# Shaping a Minibinder Against Endonuclease III

The surface this binder covers on Endonuclease III, a DNA repair enzyme from Bombilactobacillus, is a patchwork of helices and loops. It is largely polar, with an exposed leucine and valine among its histidines, threonines and glycines. A 65-residue minibinder meets it with two helices and a loop.

Target sequence: MLTDPQIVTAMQMIMDEFPQAGPSLDARTNFQYMISVVLSAQTTDKAVNKITPKLFQKYPNPEDLAQATVPEVEELIKSIGLYHNKARHIIACAQEVLANFGGEVPHTKKELTTLSGVGTKTANVVLADRFQVPAFAVDTHVSHISQRLHFVAPKSSVQVVEKRVTQALDPKDWIHGHHALIEMGRKYNFNNEAQIKDLPVVRQCDQWEQENQLSD

Starting binder sequence: MKESDLTELQLEELKDLIEFAKKFKTEQEFEDFVFMLDQDGFDKDVIEFYRENYGFEGGKVVRIR

The two are predicted to dock like this:
Amino acid sequence: MLTDPQIVTAMQMIMDEFPQAGPSLDARTNFQYMISVVLSAQTTDKAVNKITPKLFQKYPNPEDLAQATVPEVEELIKSIGLYHNKARHIIACAQEVLANFGGEVPHTKKELTTLSGVGTKTANVVLADRFQVPAFAVDTHVSHISQRLHFVAPKSSVQVVEKRVTQALDPKDWIHGHHALIEMGRKYNFNNEAQIKDLPVVRQCDQWEQENQLSD
Amino acid sequence: MKESDLTELQLEELKDLIEFAKKFKTEQEFEDFVFMLDQDGFDKDVIEFYRENYGFEGGKVVRIR
Repeated sequence: MLTDPQIVTAMQMIMDEFPQAGPSLDARTNFQYMISVVLSAQTTDKAVNKITPKLFQKYPNPEDLAQATVPEVEELIKSIGLYHNKARHIIACAQEVLANFGGEVPHTKKELTTLSGVGTKTANVVLADRFQVPAFAVDTHVSHISQRLHFVAPKSSVQVVEKRVTQALDPKDWIHGHHALIEMGRKYNFNNEAQIKDLPVVRQCDQWEQENQLSD
Repeated sequence: MKESDLTELQLEELKDLIEFAKKFKTEQEFEDFVFMLDQDGFDKDVIEFYRENYGFEGGKVVRIR
């Protein structure tokens, strides 16, 4: 597996290819952003951005969304996958923000992950993008690239990937690094070796992995 | 875990996941879907049941238990 300096160099190569990588969900408030991230589960930011204008026109605040009915929310979001679960989750999330956090989105990972529909990935994205808390979110792109570039062993958990990359990479680069890995995974299919095997960062990481195994 | 261990809300969540996963055509798509479930805020008991009872065989998602 790669050393800390090798991971830093690889991440710098990736961040340099995507210098403008950043959040792509449209939202006016921290609440709307958190809801948009919940809605983005297993779907695209583009698909979410198509439905959120009408959703937030009708339910701009936790107070409004907490009073919505499941069928009304489902009708507004039915074009995205898992919309039955997502409708229930975002209504419950709004109710919990009111009941437990005074109507304001909390800004710690522990507090965020108590909210319905908010897992570790969602919490890290909200912290990074809205609260400027250094966080490194792991999705399927980040996970596949981290495994393929030898940052972690194959089939490593989200927690292993998060820990390994945050151990090596300076906190000031976690937010940009997360978004750059996502953009890389969108541009290149890391399930297709023919697309990726000749990329400069992939060749470099494969060479380091071979060298590291020989010197052990 | 058995279906009888799940609440009505958990069974509704499970039904939505089962229907959504029918679209997957590759093992990698299915593995990515399952990988992200607990990171995307889905119910932990529903996820456990799904992992134990569904898999990818013959180019599609199937019940394996």

All structures and binding effects here, however plausible, are computed rather than measured. Each trial makes a mutation in the template, meaning the best binder so far, and is compared with it.

## Trial 1: Asp16→Leu

Problem: Asp16, in the binder's first helix, touches target Leu82, His84 and Asn85, hydrogen-bonding to Asn85's backbone and side chain. What does Asp16→Leu do to the predicted strength of the complex?

Solution: It weakens it greatly, so the template stands. Leucine touches only His84, and binder Glu13 now bonds to Asn85 through its side chain instead of its backbone. Disturbing this network may be the cost.

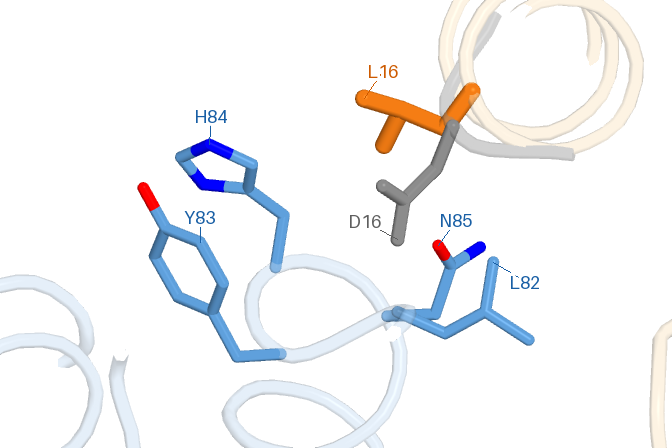
Asp16→Leu, with the old side chain gray, the new one orange, and target Leu82, His84 and Asn85 blue. In every panel, a dashed line is a polar contact in that particular model; the text counts only contacts that most of the models share.

## Trial 2: Asp40→Leu

Problem: Asp40, in the binder's second helix, rests against target Ala41 and hydrogen-bonds to Gln42. What is the net effect of Asp40→Leu on modelled binding?

Solution: A large loss, and aspartate stays. Leucine reaches both residues, but its side chain cannot hydrogen-bond, and binder Asp16 and Leu17 lose target Leu82. A new salt bridge from Asp16 to target Arg88 apparently cannot compensate.

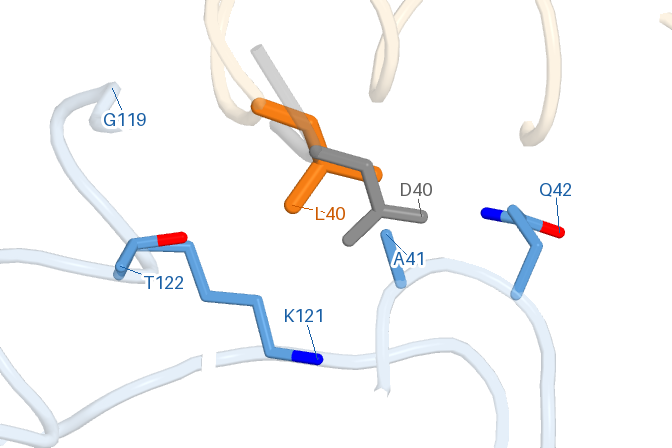
Asp40→Leu beside target Ala41 and Gln42.

## Trial 3: Gln28→Asn

Problem: Gln28, in the binder's second helix, hydrogen-bonds to target His144 and touches Asn191. Does Gln28→Asn retain, exceed or fall short of the template's predicted binding?

Solution: It retains it, and is not adopted. The shorter amide loses the bond and only grazes Asn191, suggesting that these contacts contribute little.

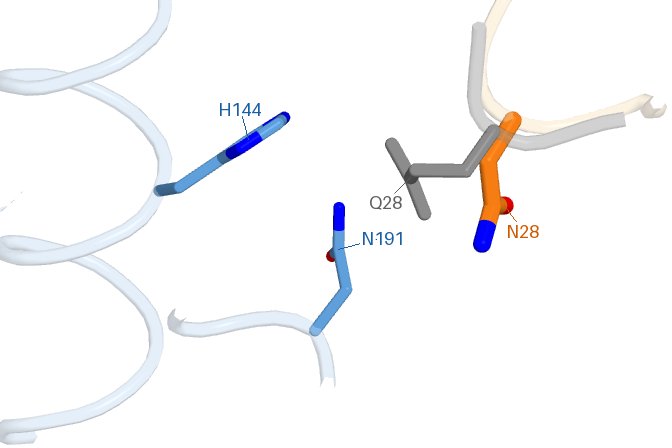
Gln28→Asn with target His144 and Asn191.

## Trial 4: Met36→Gly

Problem: Met36, in the binder's second helix, lies against target Lys121, Asp139 and Thr140. Does Met36→Gly leave computed binding intact?

Solution: Yes, essentially untouched, though the template keeps methionine. Glycine merely brushes target Gln42. The contacts do not explain why removing a whole side chain costs so little.

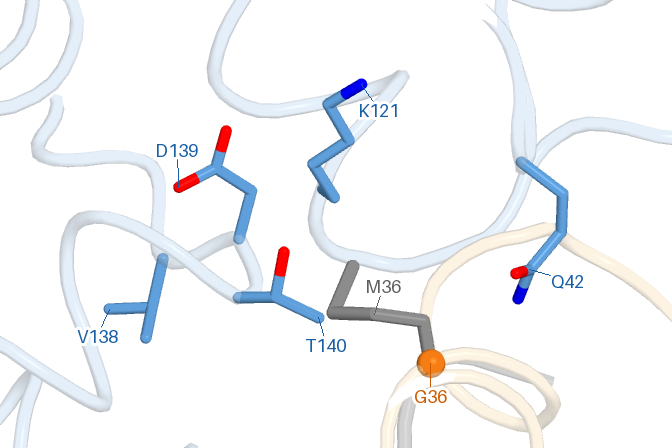
Met36→Gly near target Gln42, Lys121, Asp139 and Thr140.

## Trial 5: Asp16→Tyr

Problem: Binder Asp16 still touches target Leu82 and His84 and hydrogen-bonds to Asn85. What does Asp16→Tyr do to the expected strength of the complex?

Solution: It strengthens it, and this variant becomes the template. Tyrosine, like leucine, contacts only His84, so aspartate's hydrogen bonds are dispensable. An aromatic ring may suit the histidine better, and this time binder Glu13 keeps its backbone bond to Asn85, despite looser packing there.

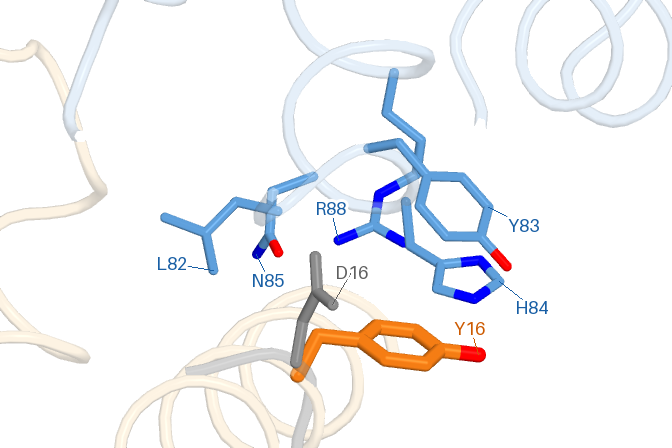
Asp16→Tyr beside target Leu82, His84 and Asn85.

## Trial 6: Gln28→Asn

Problem: In the new template, binder Gln28 simply leans on target Asn191. What net effect does Gln28→Asn now have on predicted binding?

Solution: None of note, and glutamine stays. Asparagine again just skims Asn191, so the longer reach seems unimportant in either background.

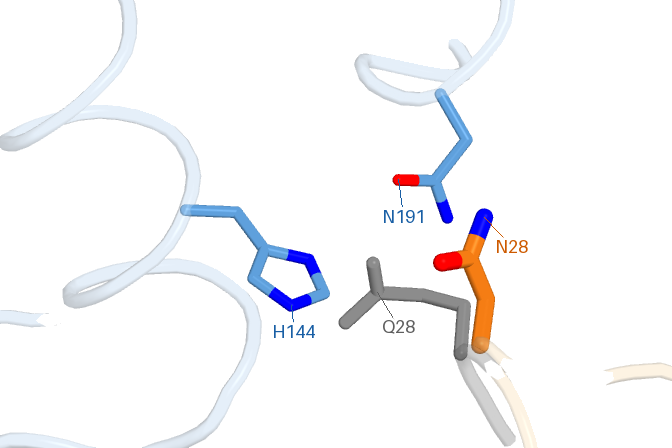
Gln28→Asn near target His144 and Asn191.

## Trial 7: Glu13→Tyr

Problem: Glu13, in the binder's first helix, hydrogen-bonds to target Asn85 through its backbone and His89 through its side chain. Does Glu13→Tyr match, exceed or fall short of the template's modelled binding?

Solution: It falls far short and is discarded. Tyrosine loses both bonds and meets target Leu82, and the binder shifts. Binder Leu9 picks up target Asn85 and Arg88, while Tyr16 trades His84 for Leu82. Binder Leu17 loses Leu82, and Phe20 loses Gln42. Glutamate probably helps position this helix.

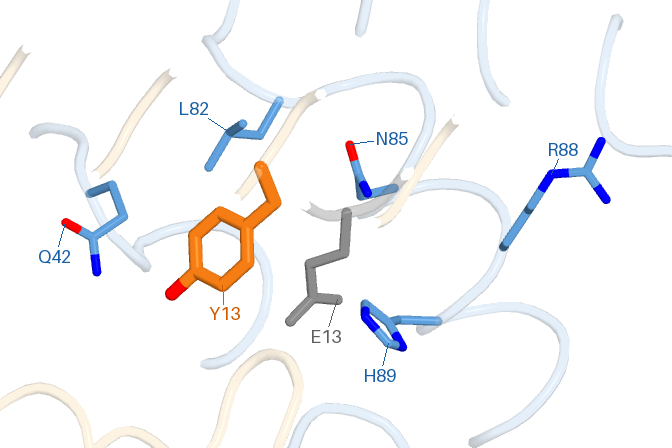
Glu13→Tyr among target Leu82, Asn85, Arg88 and His89.

## Trial 8: Phe35→Met

Problem: Phe35, in the binder's second helix, sits against target Ser143, Ser157 and Val158. Does Phe35→Met leave predicted binding intact?

Solution: Yes, and improves it, so methionine joins Tyr16 in the template. It keeps Ser143 and Val158 and exchanges Ser157 for target Thr140. A flexible nonpolar chain may follow this surface better than a rigid ring.

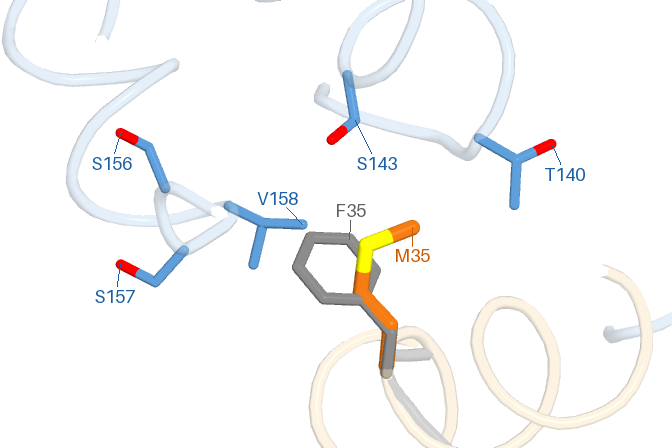
Phe35→Met with target Thr140, Ser143, Ser157 and Val158.

## Trial 9: Glu13→Leu

Problem: Binder Glu13 hydrogen-bonds to target Asn85 and His89 in this template too. What does Glu13→Leu do to the computed strength of the complex?

Solution: It weakens it sharply, and glutamate stays. Leucine contacts target Leu82, and binder Leu9 settles against target Arg88. This added packing seems a poor substitute for the lost hydrogen bonds.

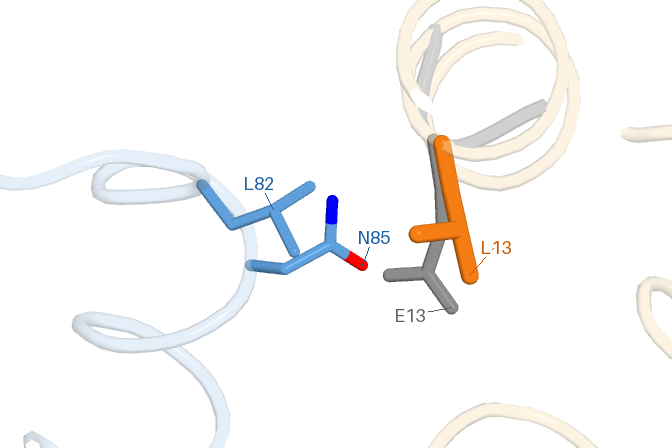
Glu13→Leu near target Leu82 and Asn85, with the old binder overlaid on the new pose.

## Trial 10: Glu13→Phe

Problem: Glu13→Phe puts a nonpolar ring where the binder bonds to target Asn85 and His89. What is the net effect on predicted binding?

Solution: A loss, milder than with tyrosine or leucine, and the template stands. Both bonds vanish, but the ring rests on Asn85, perhaps softening the penalty. Binder Leu9 and Phe42 also gain contact with target Arg88 and Ala41, respectively.

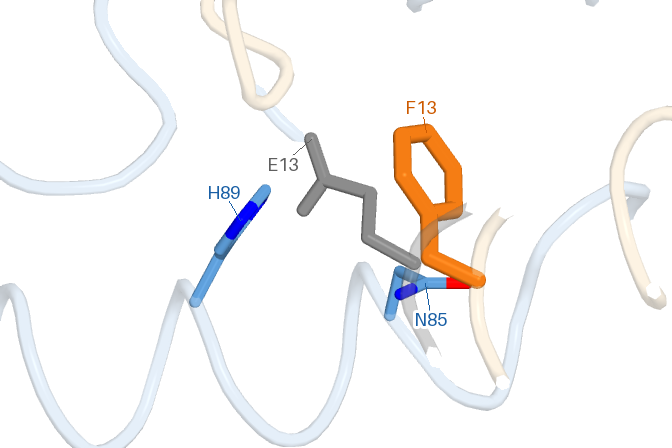
Glu13→Phe beside target Asn85 and His89.

## Trial 11: Asp38→Gly

Problem: Asp38, in the binder's second helix, only grazes target Gly119, Thr120 and Gln159. Does Asp38→Gly retain, exceed or fall short of the template's expected binding?

Solution: It retains it, without being carried forward. Glycine stays faintly in touch with Gly119 and Thr120. There was probably little interaction to lose.

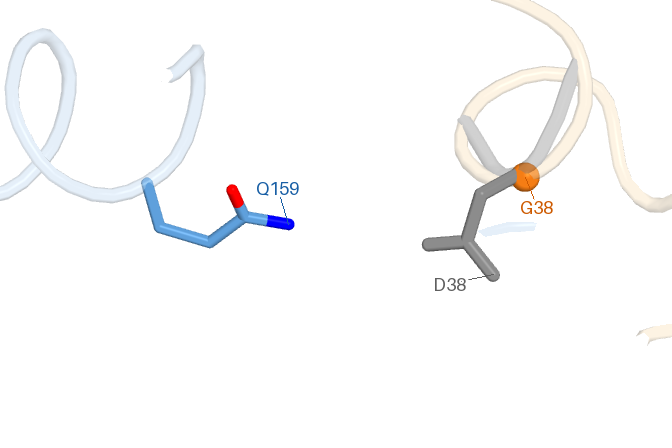
Asp38→Gly near target Gln159.

## Trial 12: Phe20→Tyr

Problem: Phe20, in the binder's first helix, nestles against target Gln42, Gly81 and Leu82. Does Phe20→Tyr leave modelled binding intact?

Solution: Yes, about unchanged, and phenylalanine stays. Tyrosine keeps Gly81 and Leu82 and replaces the packing against Gln42 with a hydrogen bond to its backbone. That bond may only repay the cost of taking the hydroxyl out of water.

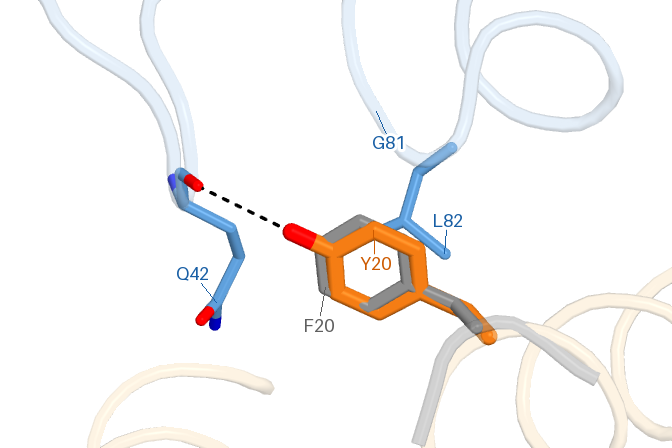
Phe20→Tyr with target Gln42, Gly81 and Leu82.

## Trial 13: Asp38→Glu

Problem: Asp38→Glu lengthens the binder side chain that brushes target Gly119, Thr120 and Gln159. What does it do to the predicted strength of the complex?

Solution: Nothing notable, so the template stands. Glutamate only skims Gly119 and Thr120, while binder Met36 loses target Thr140. Position 38 again looks peripheral.

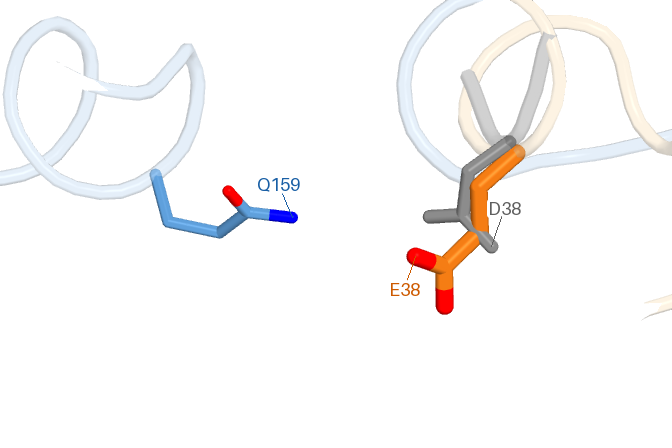
Asp38→Glu near target Gln159.

## Trial 14: Gly41→Glu

Problem: Gly41, in the loop after the binder's second helix, lightly contacts target His89, Gly117, Val118 and Gly119. What is the net effect of Gly41→Glu on computed binding?

Solution: A large loss, and glycine stays. Glutamate presses against the target's 117–119 loop. Binder Tyr16 and Gln39 gain packing with target Asn85 and Lys121, respectively, but the backbone hydrogen bonds from Glu13 to Asn85 and Gln39 to Lys121 disappear. The added bulk probably disturbs a close fit.

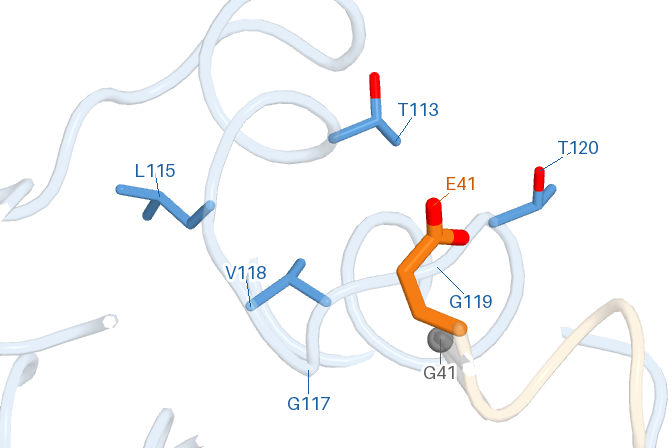
Gly41→Glu beside target Gly117, Val118 and Gly119.

## Trial 15: Leu9→Phe

Problem: Leu9, in the binder's first helix, scarcely reaches target Arg88. Does Leu9→Phe match, exceed or fall short of the template's predicted binding?

Solution: It matches it and is not adopted. Phenylalanine lies against Arg88 and bonds to it through its own backbone. Binder Glu12 gains packing with Arg88, and Glu13 engages target Asn85 more closely. Why these additions bring no gain is unclear from the contacts.

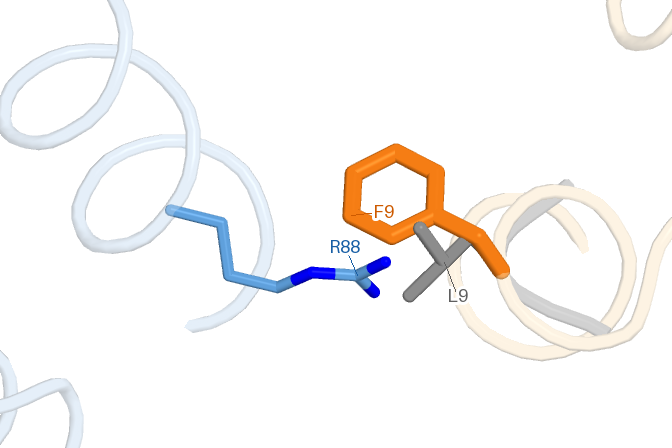
Leu9→Phe with target Arg88.

## Trial 16: Met36→Arg

Problem: Met36→Arg places a positive charge where the binder touches target Lys121, Asp139 and Thr140. Does it leave expected binding intact?

Solution: No, it impairs it, and methionine stays. Arginine hydrogen-bonds to target Gln42 and Thr140, and binder Gln39 adds bonds to the backbones of target Thr120 and Val138. However, binder Leu17, Phe20 and Gln28 lose links to target Leu82, Gln42 and His144, respectively. The local gains may come at the expense of the wider fit.

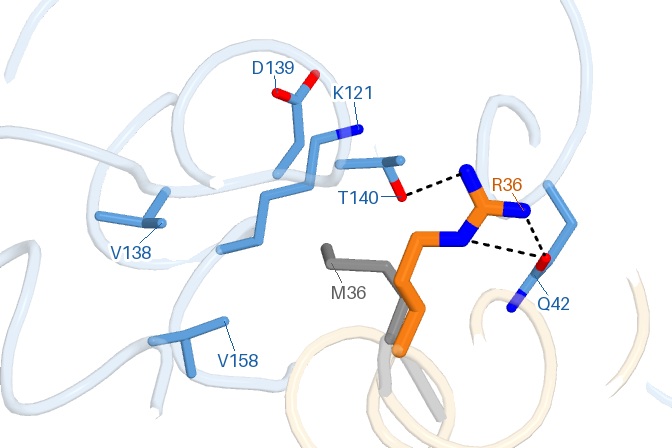
Met36→Arg among target Gln42, Lys121, Asp139 and Thr140.

## Trial 17: Met36→Asn

Problem: Met36→Asn gives the binder a short, neutral amide facing target Lys121, Asp139 and Thr140. What does it do to the modelled strength of the complex?

Solution: It weakens it, and the template stands. Asparagine hydrogen-bonds to Thr140, and binder Gln39 adds a backbone bond to target Thr120, but Leu17 and Phe20 lose the same contacts as with arginine. Since glycine is tolerated in an earlier template, the likelier culprit is a rearrangement caused by the polar group, more than methionine's absence.

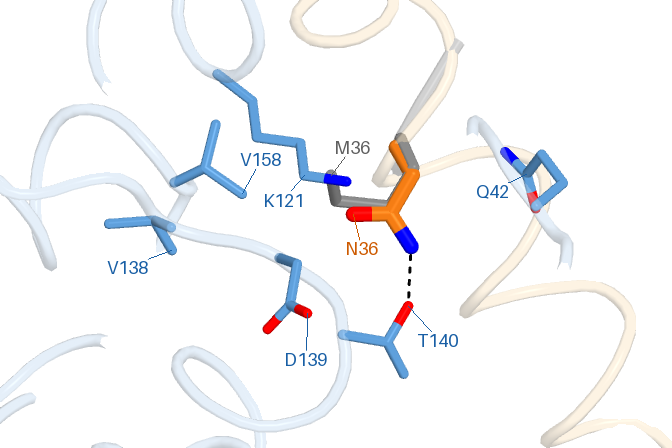
Met36→Asn near target Lys121, Asp139 and Thr140.

## The final design: Asp16→Tyr/Phe35→Met

The best design carries Asp16→Tyr/Phe35→Met. It is predicted to bind better than the starting binder, and its interface is modelled with confidence.

Final binder sequence: MKESDLTELQLEELKYLIEFAKKFKTEQEFEDFVMMLDQDGFDKDVIEFYRENYGFEGGKVVRIR

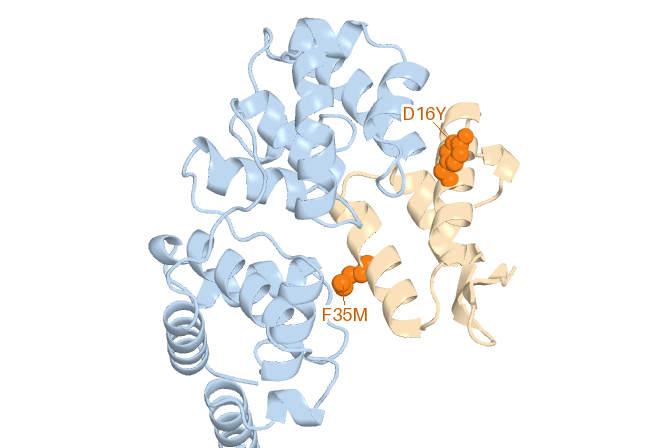
The final complex, with the target pale blue, the binder pale orange, and the Asp16→Tyr/Phe35→Met side chains as orange spheres.

## What this target wants

On the binder's first helix, the predictions favor glutamate at 13, bonded to target Asn85 and His89, and tyrosine at 16, against target His84. Binder Leu17 and Phe20 cover target Leu82, and tyrosine serves about equally at 20.

On the second helix, they favor flexible, nonpolar methionine at 35 and aspartate at 40, bonded to target Gln42. In the following loop, glycine at 41 appears to leave room for the backbone bond between binder Gln39 and target Lys121. Binder Glu12, Asp32, Phe33 and Phe42 also line the interface but, like Gln39, are untested. Positions 9, 28 and 38 tolerate the mutations tried, without benefit.

The predictions argue against nonpolar or aromatic residues at 13, leucine at 16 or 40, arginine or asparagine at 36, and glutamate at 41. Extra contacts alone are a poor guide, especially when they loosen the fit elsewhere.